# Shaping a minibinder for a bacterial aldoketomutase

How can a small helical protein grip a surface where oily side chains lie among charged ones? This site on a bacterial aldoketomutase poses that problem across its strands and loops. Covering nonpolar groups releases water and can favor association, but burying a polar group without a partner carries a cost.

Target sequence: MKILHAMIRVKDIEKSMKFYCELLGLHKTHEIKGEDYTLHFLGDGVGSFEIELTENFETPQNGYENGNAFGHFAFETEDMDEFDKKFKAFGGEYLYEPYIMEEAKSKIAFIKDPDGNEIEIIQPL

Starting minibinder, 64 residues: NRVERYEELARKAQEAKTAEEALRYYGQLIELVRSAKPSGEEKKYARSLVKRAQKRVKELRRQQ

The predicted pose of the binder on its target:
């Protein structure tokens, strides 16, 4: 078996594309258009795993519910200080500012995407 | 209990004498809160402790 993708629903596809593509460096690989939706697939150009953004033409006025069971996606950075500069220029605010997790020998930060999904940024040390 | 553990880590961050020590307890507090995923009043309280620990780290960094 091969892991292909994980899907999230997005309220505002343009904001999500800026977040995942401009900030996080993903790129669109393809899309699938249905009658009432468009599925956008984003890859990192290195692996085969993708994030699927589901754009429904009719979205809930208050957006989607994240629940309490699913945790987060994680992205690797080679330089957390460089990411921090890019993130601040993007106008973002951290959920948890960079800290060190000694057990993982990593610098870690948490941010939120436009729909409130938690995103972990990891720099291996 | 879990709230007592939050308080212990926040206290250790406040009592830390170096930014590096405070950052260690700050990170441990974040990991505990994030893994526990508290709700309601516990969530609000835990977030306040995290913010205080972060402020302590910043204070110690400026004392260089």

All structures and outcomes here are computed predictions, and none comes from an assay. Each candidate is compared with the parent, the best design so far. Edited residues always belong to the binder.

## Leu23 to Trp, Ile30 to His, Val33 to Ala, Lys37 to Ile

What happens when these edits reshape helix 2 and the loop after it? The candidate is predicted to bind worse. Neither it nor the starting design docks convincingly, so contacts cannot explain the difference. The starting design remains the parent.

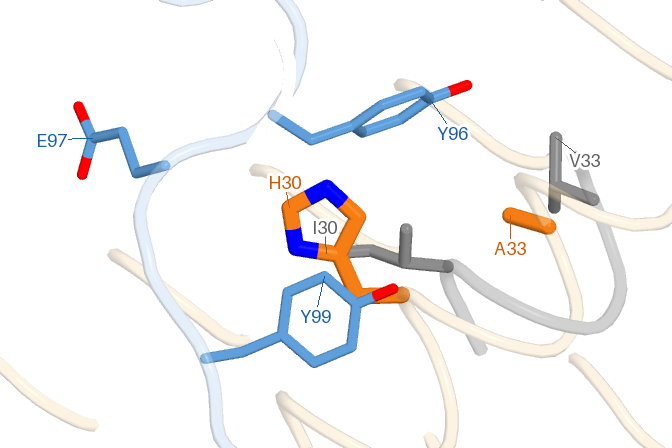
Ile30 to His and Val33 to Ala are shown with target Tyr96, Glu97 and Tyr99; close-ups draw old side chains gray, new ones orange and target residues blue. Here and below, any dashes link polar atoms that lie close in one sampled model; a bond that most other predictions lack is treated as absent in the text.

## Gln54 to Phe

Does an aromatic ring suit this spot on helix 3? The prediction puts it ahead, making it the new parent. A credible complex appears, with Phe54 against target Glu97. A nonpolar side chain may cover the carbon stem of that glutamate better than an amide does.

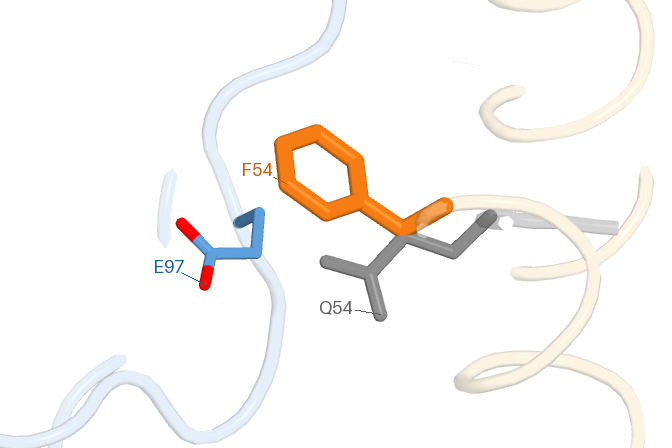
Gln54 to Phe is shown with target Glu97.

## Gly27 to Tyr, Ile30 to Val, Glu31 to Thr, Arg47 to Tyr

How do these edits across helices 2 and 3 fare? They rank lower and are dropped. In the parent, Ile30 rests on target Tyr96 and Tyr99, while Glu31 hydrogen-bonds to Tyr99 and lies against it and Met101. Gly27 grazes target Tyr99, and Arg47 brushes Leu95 and Tyr96. The candidate's placement is uncertain. Crowding at 27 or a lost hydrogen bond at 31 could contribute, but neither is isolated.

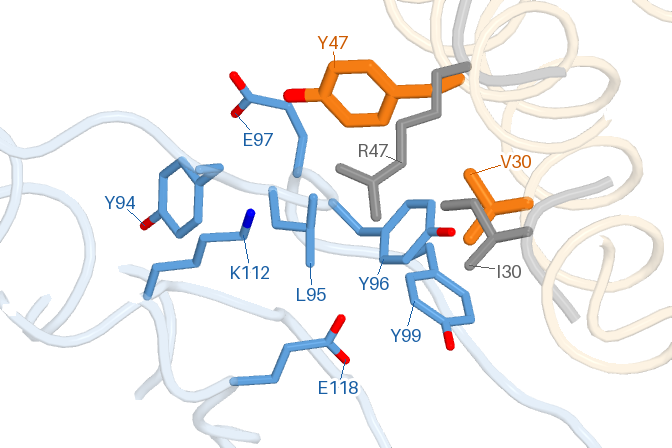
Arg47 to Tyr and Ile30 to Val are shown with target Leu95, Tyr96, Tyr99, Lys112 and Glu118.

## Glu31 to Ser, Val33 to Ile, Arg47 to Lys, Phe54 to Ala

What follows from this mix of longer and shorter side chains? Predicted binding is far worse, and the parent stays. No reliable docking remains. Serine may be too short to reach target Tyr99, and alanine offers Glu97 little surface. Val33 and Arg47 made only glancing contacts, though their edits cannot be ruled out.

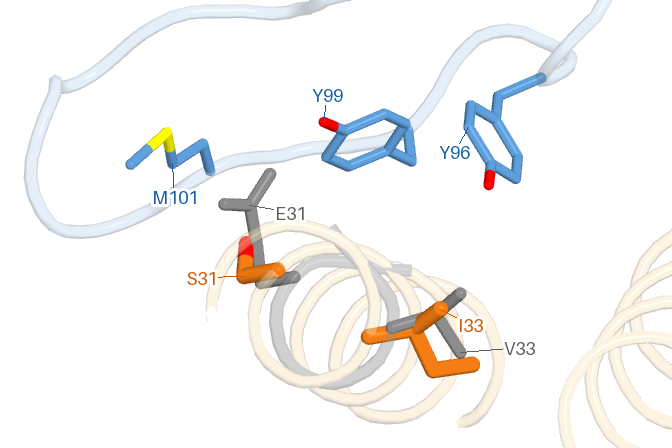
Glu31 to Ser and Val33 to Ile are shown with target Tyr96, Tyr99 and Met101.

## Phe54 to Tyr

Does a hydroxyl on the ring matter? The rank is about the same, so Phe54 stays. Tyrosine also lies against target Glu97, with no new hydrogen bond. Elsewhere, binder Arg24 loses its salt bridge to target Glu102.

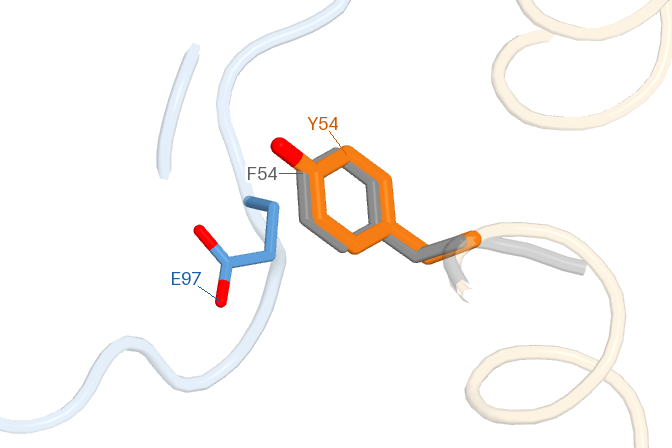
Phe54 to Tyr is shown with target Glu97.

## Phe54 to Trp

What about a larger ring? The predicted effect is neutral, and the parent is kept. Tryptophan meets the same target Glu97, suggesting that the extra area finds little more to cover.

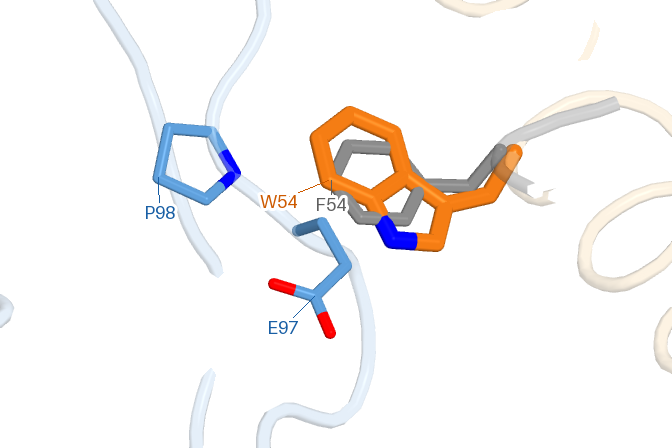
Phe54 to Trp is shown with target Glu97 and Pro98.

## Arg24 to Lys

Can another positive side chain serve on helix 2? The candidate comes out level in the prediction and is not adopted. Arg24 pairs with target Glu102, whereas lysine finds no lasting partner. That salt bridge seems to contribute little, perhaps because water competes for both charges.

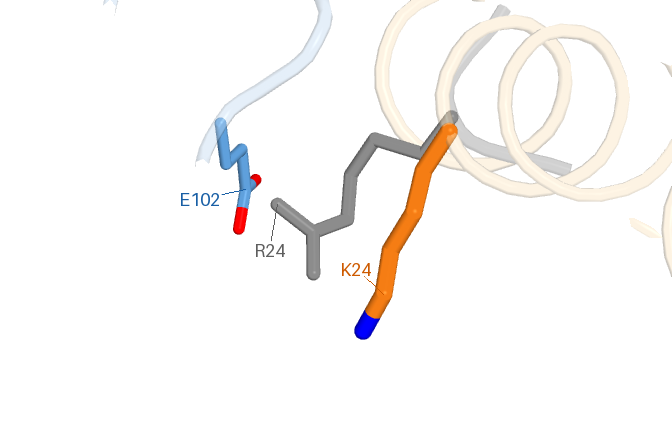
Arg24 to Lys is shown with target Glu102.

## Tyr26 to Leu

How does an aliphatic side chain compare at this helix 2 position? It is predicted to impair binding, so Tyr26 stays. The tyrosine hydrogen-bonds to the backbone of target Glu97 and nestles against Glu97 and Tyr99. Leucine has neither hydroxyl nor flat ring, which plausibly explains why the modelled complex becomes doubtful.

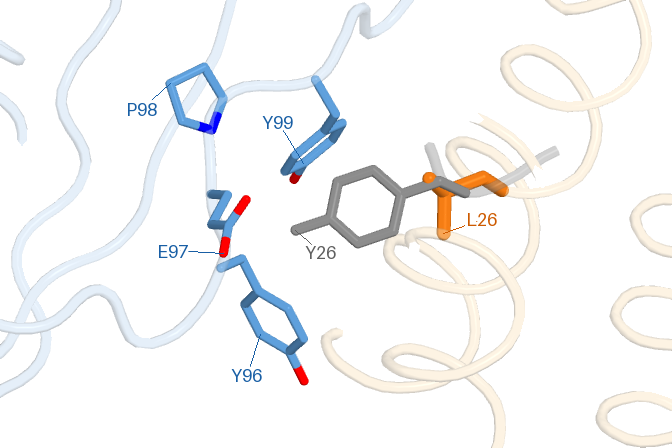
Tyr26 to Leu is shown with target Tyr96, Glu97, Pro98 and Tyr99.

## Lys37 to Ala

What does trimming this loop residue do? The candidate ranks higher and becomes the parent. Lys37 hydrogen-bonded to the backbone of target Asn68, which alanine merely grazes. Meanwhile, binder Arg47 gains a salt bridge to target Glu118, and Arg24 loses its link to Glu102. The benefit may come from the binder settling differently.

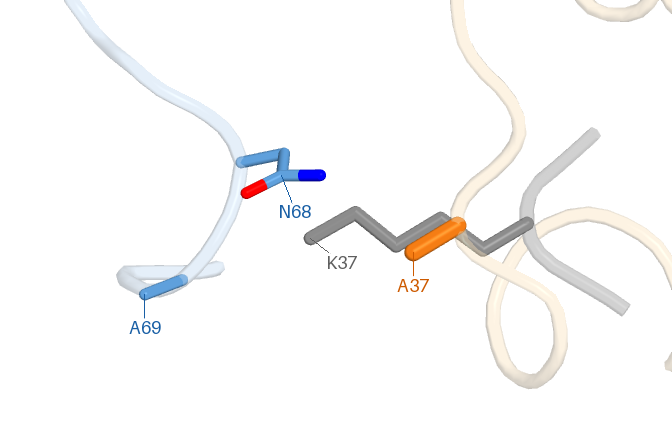
Lys37 to Ala is shown with target Asn68 and Ala69.

## Leu23 to Val, Arg24 to Asn, Ile30 to Tyr, Glu31 to Gln

How does helix 2 respond to this group of edits? It falls far behind in the prediction, and none is kept. The model no longer places the binder with any certainty. Leu23, Ile30 and Glu31 all engaged target Tyr99, while Arg24 only skimmed Glu102. Disturbing the fit around that tyrosine is a plausible cause.

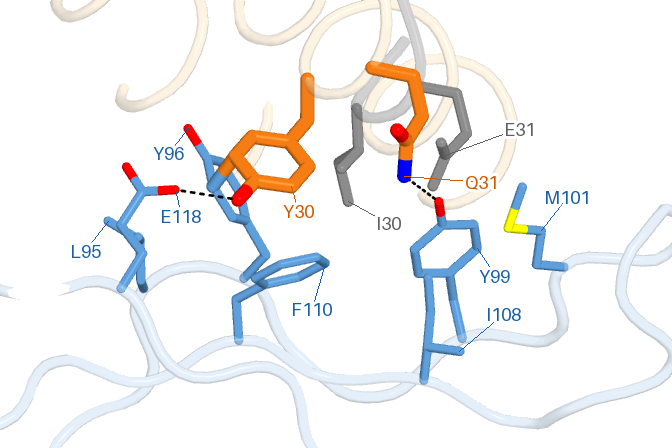
Ile30 to Tyr and Glu31 to Gln are shown with target Tyr96, Tyr99, Met101 and Phe110.

## Arg34 to Ile

Is a charged or a branched nonpolar side chain preferred here on helix 2? Isoleucine is predicted to bind better and is carried forward. Both residues lean on target Tyr96 and Phe110. With the partners unchanged, the likely advantage is covering these rings without drawing a charge out of water.

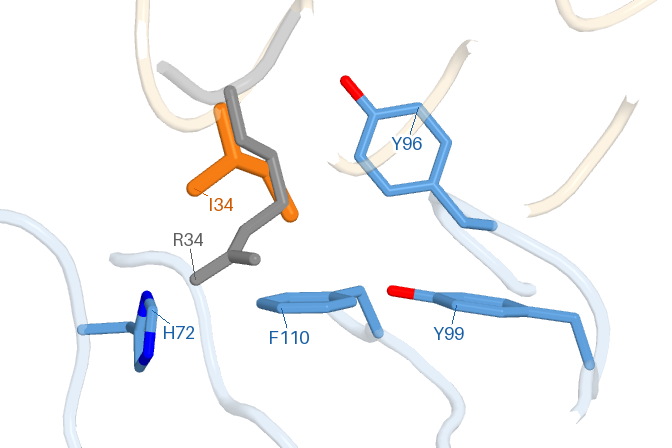
Arg34 to Ile is shown with target His72, Tyr96, Tyr99 and Phe110.

## Leu23 to Met, Gly27 to Asn, Ile34 to Val, Phe54 to Ala

What comes of these edits along both helices? The predicted effect is strongly negative, and the parent stands. The candidate has no dependable binding position. Smaller residues at 34 and 54 may leave target Tyr96, Phe110 and Glu97 less covered, while the edits at 23 and 27 alter the surface facing Tyr99. Their shares cannot be separated.

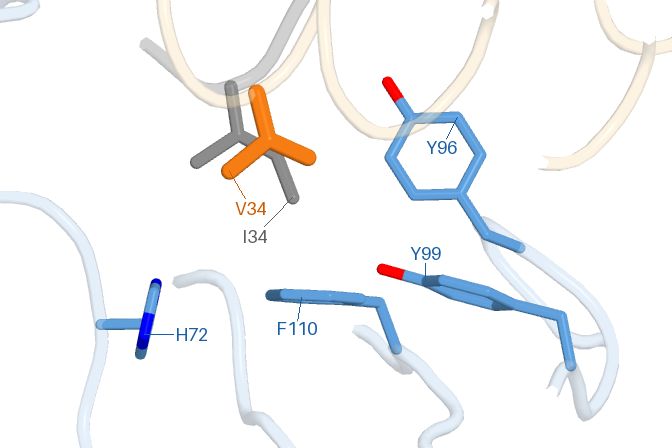
Ile34 to Val is shown with target His72, Tyr96, Tyr99 and Phe110.

## Ile30 to Met, Glu31 to Arg

Do longer side chains suit the middle of helix 2? The pair ranks far lower and is set aside. Met30 keeps target Tyr96 and Tyr99 and also reaches Phe110. Arg31 still touches target Met101 but loses the hydrogen bond and packing with Tyr99. Binder Arg47 also loses a hydrogen bond to target Tyr96. The loss at Tyr99 may matter, although neither edit is tested alone.

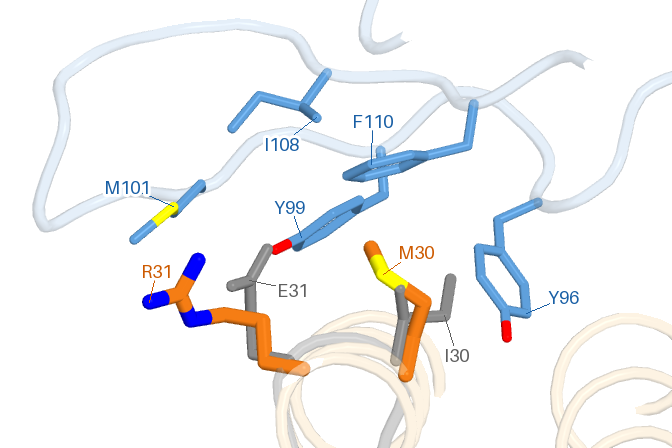
Glu31 to Arg and Ile30 to Met are shown with target Tyr96, Tyr99, Met101 and Phe110.

## Ile30 to Val, Ser39 to Val

What do valines in helix 2 and the following loop bring? They are predicted to improve binding, and both enter the parent. Val30 preserves the contacts with target Tyr96 and Tyr99. Val39 settles against target Asn68, where serine had no lasting contact. That added surface may help, but the credit belongs to the pair. Val30 was also in an earlier, lower-ranked candidate, so a group's result need not describe each member.

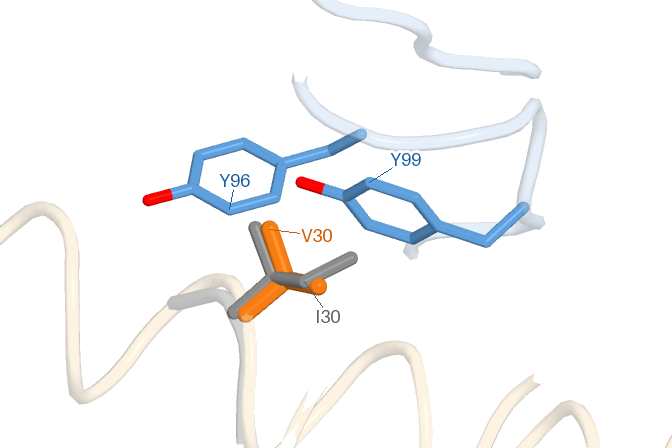
Ile30 to Val is shown with target Tyr96 and Tyr99.

## Tyr26 to Val, Gly27 to Tyr

Can the tyrosine move one position along helix 2? Predicted binding is much worse, so the parent is unchanged. Docking becomes unreliable. Valine cannot supply the hydrogen bond to the backbone of target Glu97, and a ring replacing glycine may crowd Tyr99. This agrees with the earlier result for leucine at 26.

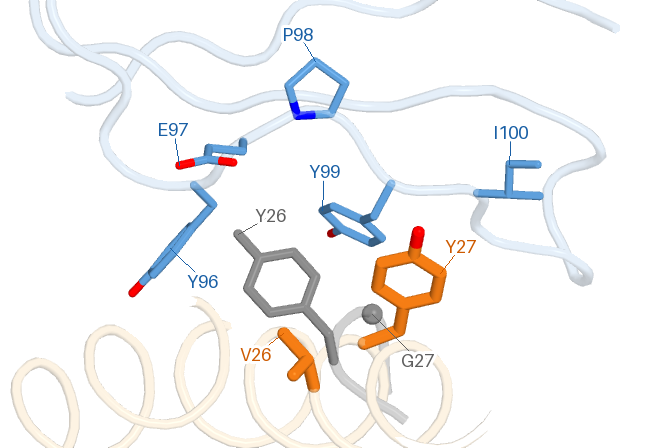
Tyr26 to Val and Gly27 to Tyr are shown with target Tyr96, Glu97, Pro98 and Tyr99.

## Val30 to Leu, Glu31 to Gln, Arg47 to Leu, Phe54 to Asp

What happens when charges and shapes change on both helices? The candidate comes out far behind in the prediction and is discarded. No trustworthy complex emerges. Leu47 cannot reproduce arginine's salt bridge to target Glu118 or hydrogen bond to Tyr96, though it removes a positive charge near Lys112. Asp54 could repel target Glu97, and the edits at 30 and 31 could disturb the fit around Tyr99.

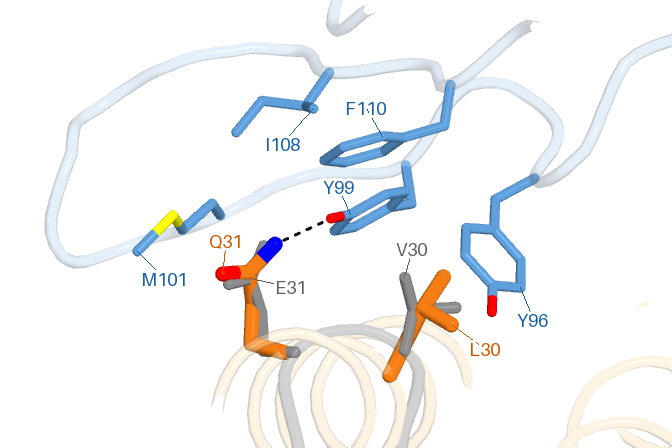
Glu31 to Gln and Val30 to Leu are shown with target Tyr96, Tyr99, Met101 and Phe110.

## Asn1 to Gly, Ser35 to Arg, Val50 to Ala, Phe54 to Val

How do smaller side chains on helix 3 fare alongside edits at the N-terminus and on helix 2? The candidate ranks higher, and all its edits are kept. Positions 1 and 35 make no persistent target contact before or after. Ala50 still meets target Tyr96, and Val54 still meets Glu97. Binder Lys58 gains a salt bridge to target Glu97, Val30 reaches Phe110, and Arg47 trades its hydrogen bond to Tyr96 for packing. Less bulk may let helix 3 sit closer, though no single edit can be credited.

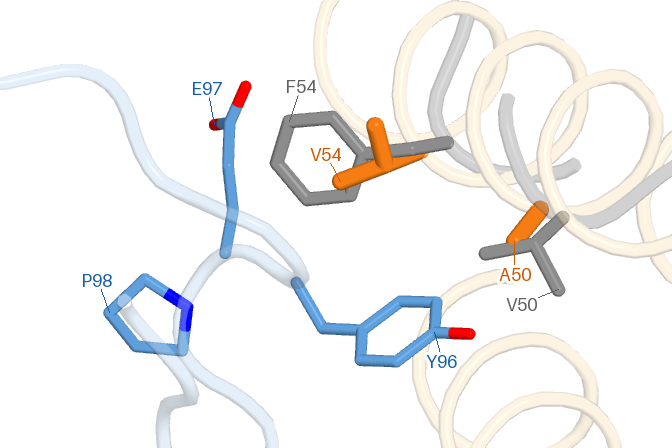
Phe54 to Val and Val50 to Ala are shown with target Tyr96, Glu97 and Pro98.

## What the predictions favor for this target

That last candidate is the best overall, ranking far above the start with a confidently modelled interface.

Final sequence: GRVERYEELARKAQEAKTAEEALRYYGQLVELVIRAAPVGEEKKYARSLAKRAVKRVKELRRQQ

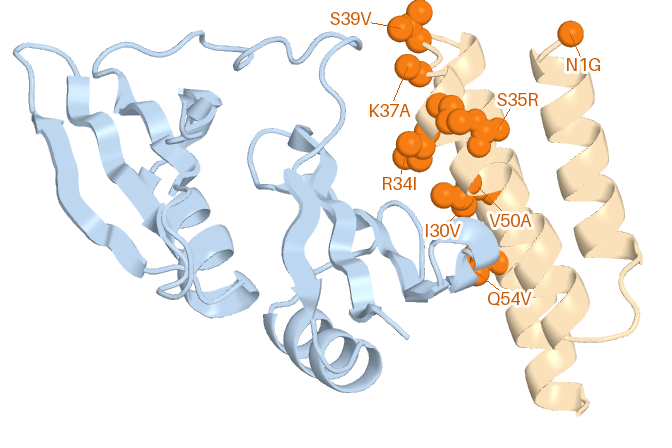
The final complex shows the target in pale blue, the binder in pale orange and side chains that differ from the start as orange spheres.

The predictions favor compact nonpolar side chains over the target's aromatic patch. Binder Val30 and Ile34 cover target Tyr96 and Phe110, with Ala50 also on Tyr96 and Leu23 and Val30 on Tyr99. Position 54 takes a nonpolar side chain against target Glu97, but does not appear to need a ring. In the loop, Ala37 hydrogen-bonds through its backbone to target Asn68, and Val39 rests against the same residue.

Polar groups are favored where they find a partner. Binder Tyr26 bonds to the backbone of target Glu97, Glu31 to Tyr99, Arg47 pairs with Glu118 despite nearby Lys112, and Lys58 pairs with Glu97. The salt bridge from Arg24 appears dispensable.

The predictions argue most directly against removing Tyr26 or restoring Arg34 or Lys37. Replacing Glu31, enlarging Gly27, or putting alanine or aspartate at 54 also accompanies lower ranks, though only in combination with other edits.